Q: The target is a HEPN domain-containing protein from Verrucomicrobiota.

Target sequence: MTDIELTRALERGEIASQNFHHASHLHVAWVYLSESSSVKQAADKMRNTLRAFASAAGKLEKYHETITLFWVHLLSAARARAGRRSLEEIVHANPRLLEKNFPLTYYSRERLFSETARTSWVEPDLKPLSIDAITFCSSSSPGDTSDRALSR

Starting minibinder: LSPKQRSFLRFFYELARFFLGYNVYFPEDDSYFNYYDPEYYDDFEFSDEEYRFMYELFRRLMRR

A: All structures and binding changes here are computed predictions, not laboratory measurements.

Q: Should the binder variant R17Q + F18Y + D29N + F33Y bind worse than the starting design, the current lead?

A: Yes, it should bind far worse. In the binder's first helix, Y18 adds a hydrogen bond to target H27 but loses L87, while Q17 still touches H21. Y33, in the second helix, bonds to the target's F53 backbone, and loop residue 29 contributes little either way. Binder E14 loses its bonds to the target's H22 and A23 backbone, which may outweigh the gains.

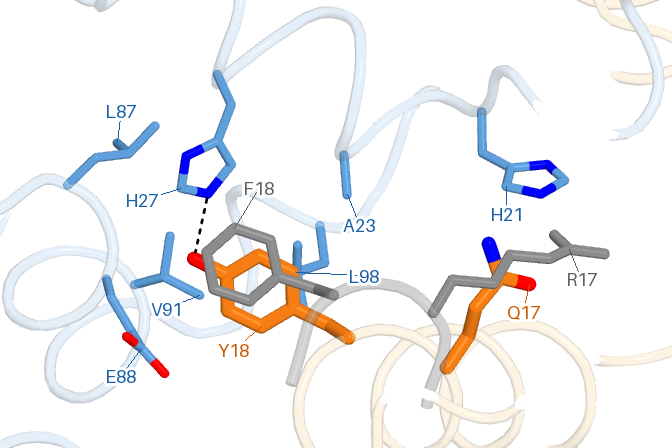
F18Y and R17Q near target H21, H27 and L87, with old side chains gray, new ones orange and target residues blue. These views use one predicted model apiece and draw its polar contacts as dashes; the text goes by what most predictions agree on, which may be fewer bonds.

Q: Does Y32E + F33E + Y41N + R52K weaken or strengthen the grip?

A: It is predicted to weaken it greatly, leaving no reliable placement. In the lead, binder Y32 and F33 lie against target F53 and its surroundings, Y41 meets L104 and F113, and R52 bonds to the H92 and A93 backbone. Glutamates plausibly suit that greasy F53 patch poorly, though no swap is isolated.

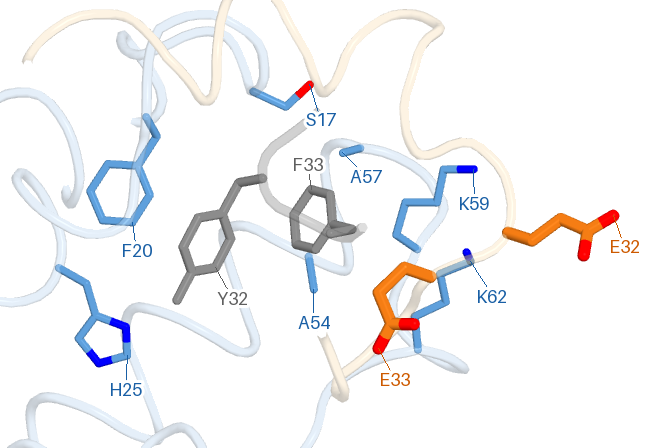
Y32E and F33E laid onto the earlier pose, near target F20, H25 and K59.

Q: Is L15M + Y32F + N34S + Y40N an improvement?

A: No, it is a large predicted step backward, and the docking is uncertain. In the lead, binder L15 touches target L98, Y32 bonds to H25, Y40 grazes N101 and N34 has no steady partner. These contacts don't reveal which swap hurts.

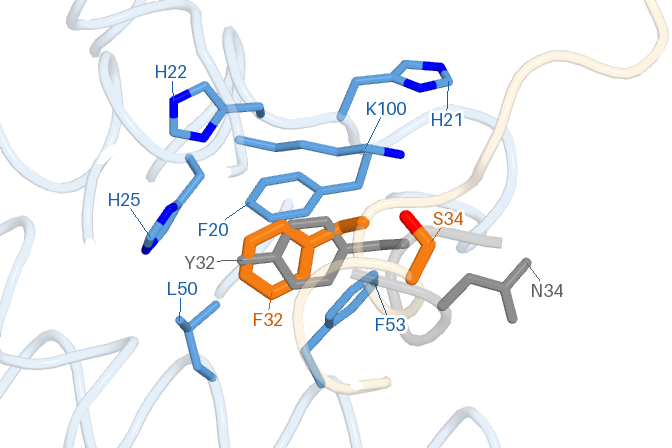
Y32F and N34S near target F20, H25 and F53.

Q: True or false: with F33T + Y41I + D42L + Y55H, the binder no longer binds as well.

A: True, it is expected to bind far less well. Binder T33 keeps only target K59, giving up F53, A54 and A57, and I41 loses L104 and the backbone bond to R109. L42 reaches R109 and F113, and H55 stays against H92 and P95. The lost aromatic coverage is a likely cost.

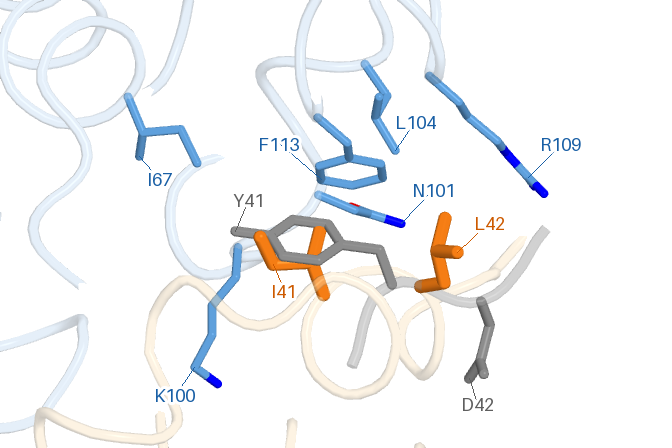
Y41I and D42L near target L104, R109 and F113.

Q: Should Y36W bind worse than the current lead?

A: No, it should bind about the same, so the lead stays. In the binder's second helix, tryptophan keeps target K62, Y63, H64 and I67 and adds L50 and A54. That may offset losing tyrosine's hydrogen bond to T68 and binder D43's salt bridge with R109.

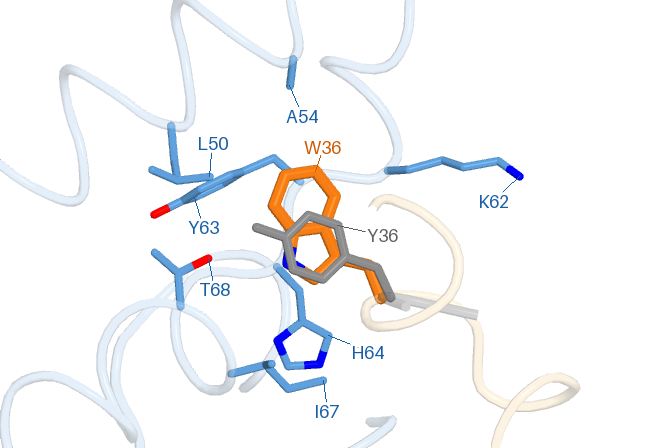
Y36W among target L50, A54, H64 and T68.

Q: What does Y41H do to the grip?

A: It weakens it sharply in the prediction, with no dependable binding arrangement. Binder Y41, in a loop, rests against target N101, L104 and F113. Histidine is smaller and more polar, so it probably covers this largely hydrophobic surface poorly.

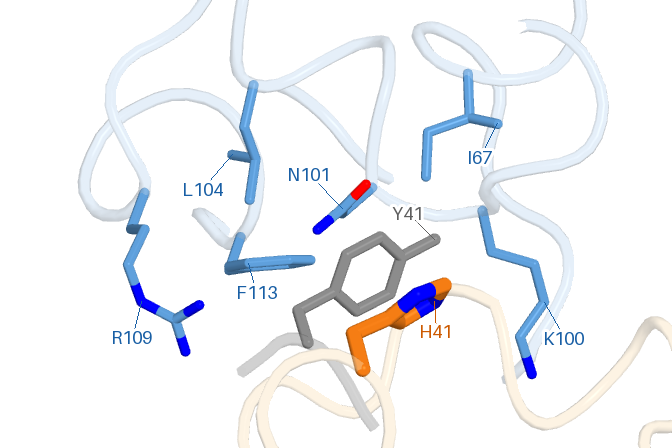
Y41H near target N101, L104 and F113.

Q: Does E14L + P38M + D42Y + F44Y improve on the lead?

A: No, it is a predicted step backward. Binder L14 keeps target L98 but cannot make glutamate's hydrogen bonds to the H22 and A23 backbone, a plausible cost. In the loop, M38 touches F113 as proline does, while Y42 and Y44 offer almost nothing.

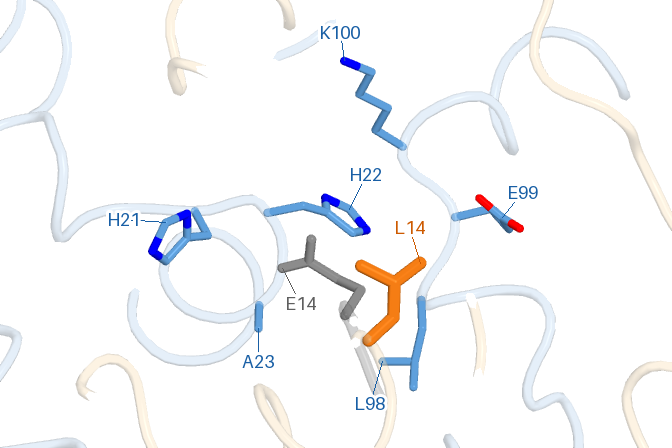
E14L near target H22, A23 and L98.

Q: True or false: E14L + Y32Q + Y36I + Y55L binds less well.

A: True, according to the prediction. Binder L14 again lacks those backbone bonds. Q32 retains only target F20, I36 gives up Y63, I67 and T68, and L55 stays against H92 and P95 without tyrosine's hydrogen bond. The loss may be spread across these sites.

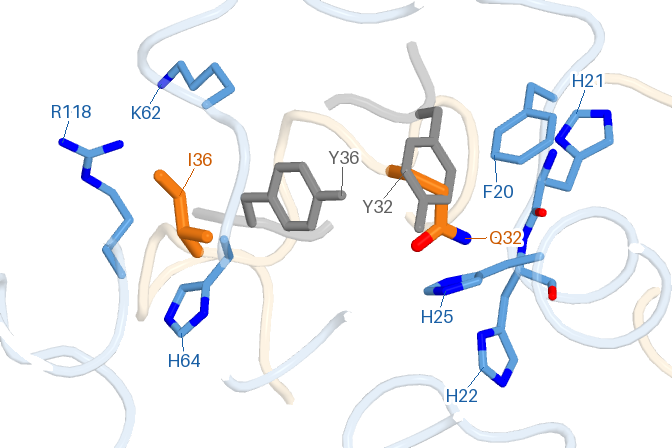
Y32Q and Y36I near target F20, H25, K62 and H64.

Q: Should Y51P bind worse?

A: Yes, far worse by prediction. Binder Y51 lies against target R96 and E99 and hydrogen-bonds to E99, whereas proline holds no steady contact. Lacking a backbone NH, it may also distort the third helix.

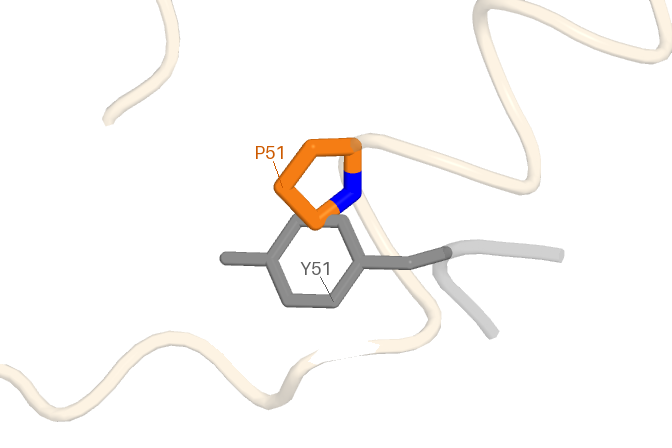
Y51P with the old binder laid onto the new pose, and no target residue close enough to draw.

Q: Does L15F + F33D + Y41W + Y55K loosen or tighten the hold?

A: It is computed to loosen it greatly. Binder W41 spreads onto target I67, P103 and L112, and F15 keeps L98. But D33 trades the F53, A54 and A57 contacts for a salt bridge with K59, and K55 loses the hydrogen bond to H92. These losses could mask any benefit from tryptophan.

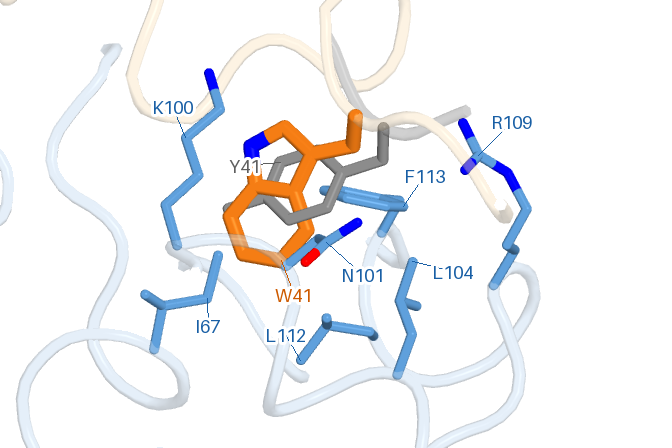
Y41W near target I67, L104, L112 and F113.

Q: Is F11R an improvement?

A: No, predicted binding falls. In the binder's first helix, arginine forms a salt bridge with target E99 but abandons P95 and L98. An exposed charge pair apparently cannot replace a ring on that nonpolar surface.

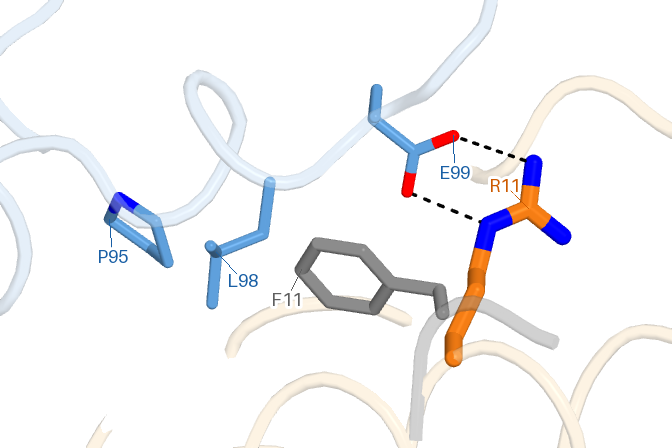
F11R beside target P95, L98 and E99.

Q: True or false: Y35N leaves the binder binding less well.

A: True, far less well in the model, and the binder docks differently. Its Y35 touches target I67 and K100 and hydrogen-bonds to W71. Asparagine makes no steady contact, probably because it is too short to anchor the second helix.

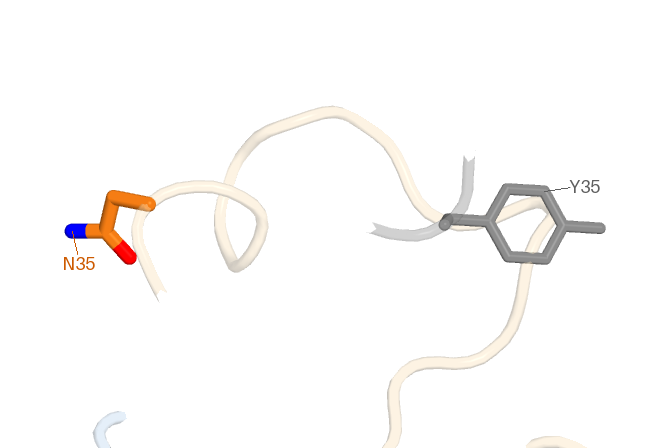
Y35N with the old binder laid onto the new pose, and no target residue near enough to show.

Q: Should Y32F alone bind worse than the current lead?

A: No, it should bind better, and it becomes the lead. Binder F32 gives up the hydrogen bond to target H25 and the L50 contact, but keeps F20, H21, H25, F53 and the backbone bond to S17. The contacts don't explain the gain, though burying the hydroxyl may cost more than its bond repays. The earlier loss involving Y32F therefore seems to depend on the accompanying swaps.

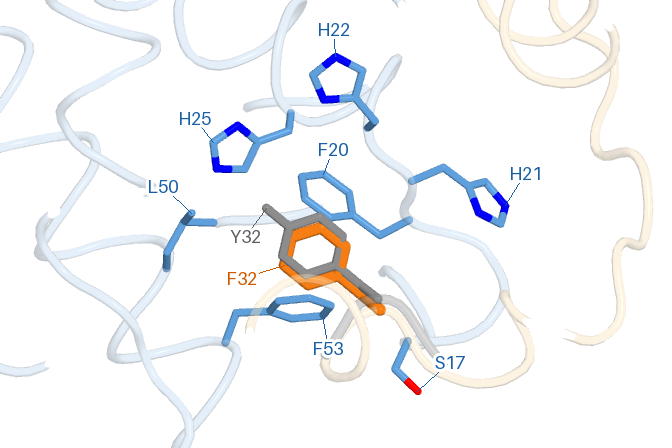
Y32F among target F20, H21, H25 and F53.

Q: Does P38M + D42H + Y51K + Y55A weaken or strengthen this lead's grip?

A: The predicted grip is far weaker, with no trustworthy placement. In the lead, binder P38 touches target F113, D42's backbone bonds to N101, and Y51 and Y55 bond to E99 and H92. Removing both third-helix rings is a plausible cause, though the loop swaps may contribute.

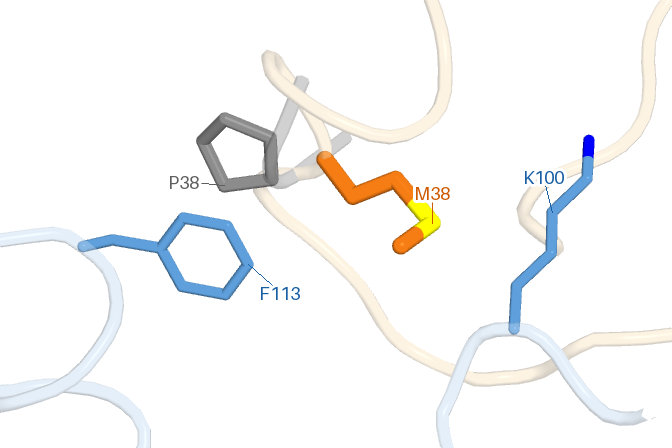
P38M near target K100 and F113.

Q: Is S31D an improvement?

A: No, it is predicted to be on par and is not adopted. In a binder loop, serine only brushes target S17, while aspartate forms a salt bridge with K59. Binder Y35 meanwhile loses H22 and H25, and Y36 regains I67 and T68, so the changes may cancel.

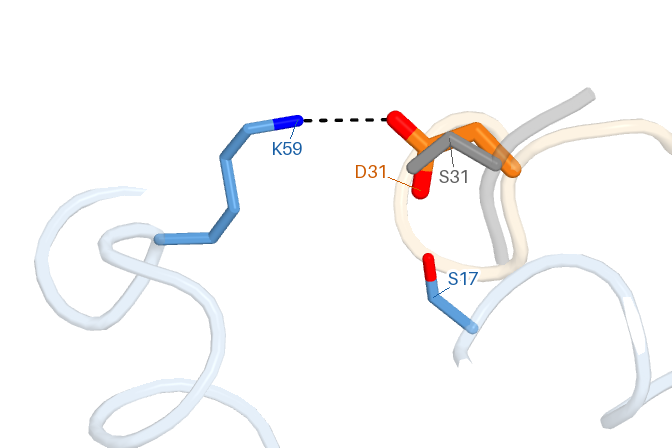
S31D near target S17 and K59.

Q: True or false: with F11Y + S31D + D42S + M62F, the binder no longer binds as well.

A: False, it is expected to bind better and takes the lead. Binder Y11 keeps target L98 and E99 and hydrogen-bonds to the P95 backbone. S42 adds a side-chain bond to N101, D31 pairs with K59, and residue 62 still has no steady contact. S31D is neutral alone, so the new hydrogen bonds may help, but no swap can take sole credit.

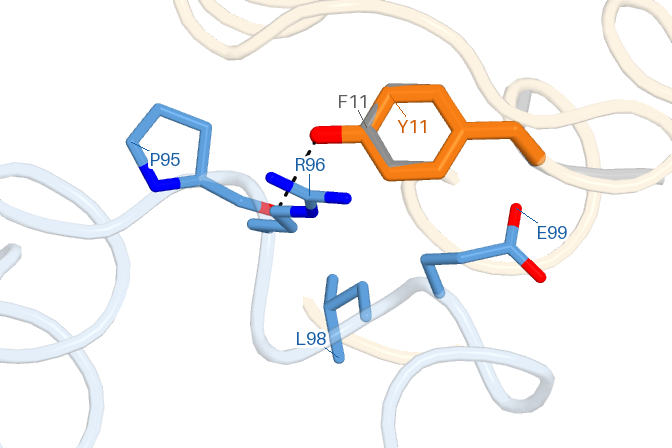
F11Y beside target P95, L98 and E99.

Q: Should R10N + F18W + F32L + D37E bind worse than the current lead?

A: Yes, it should bind worse. Binder N10 removes a positive charge near target K100, and E37 gains a salt bridge with K62. However, W18 loses A23, and L32 loses H21, H25 and L50, its backbone bond moving from S17 to F20. A poorer fit at these aromatic sites probably outweighs the better charge pairing.

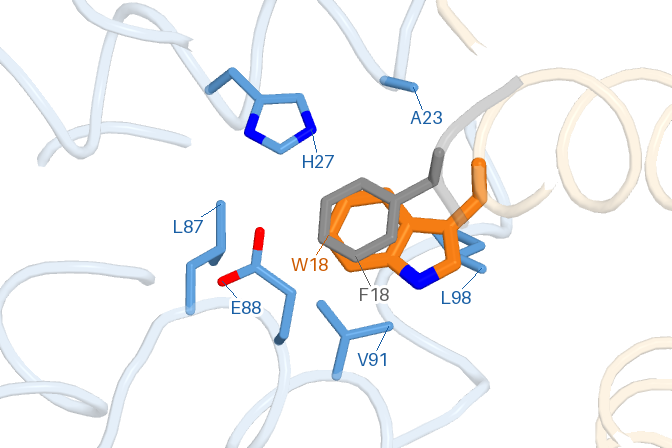
F18W among target A23, H27, V91 and L98.

Q: Which design is best overall?

A: The lead carrying F11Y + S31D + Y32F + D42S + M62F, which has a confidently modelled interface and is predicted to bind better than the start.

Its sequence: LSPKQRSFLRYFYELARFFLGYNVYFPEDDDFFNYYDPEYYSDFEFSDEEYRFMYELFRRLFRR

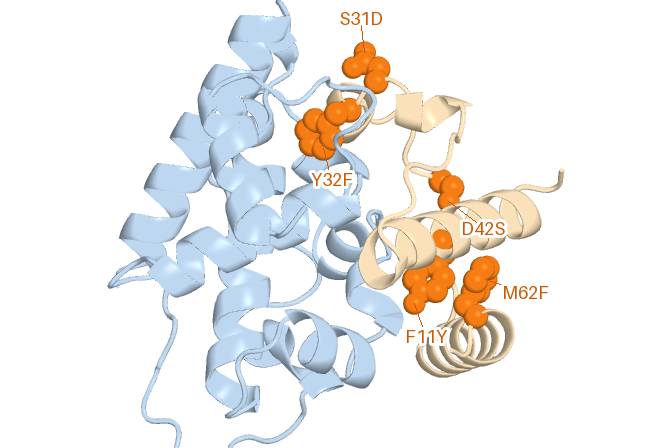
The final complex, with the target pale blue, the binder pale orange and side chains differing from the start as orange spheres.

Q: What does this target want from a binder?

A: The predictions favor aromatic rings across the interface. Single swaps support binder F32 against target F20 and F53, Y35 by I67 and W71, Y41 against L104 and F113, Y51 by R96 and E99, and a ring at 11 near L98. Position 36 accepts tyrosine or tryptophan.

Combined swaps suggest, less firmly, keeping binder F18 against target V91 and L98, F33 against F53 and A54, Y55 by H92, and E14 bonded to the H22 and A23 backbone. Tyrosine at 11 and serine at 42 may add useful hydrogen bonds.

The predictions discourage shrinking those rings, placing proline at 51, or trading hydrophobic contact for charge. A new salt bridge by itself brings no predicted gain in these variants.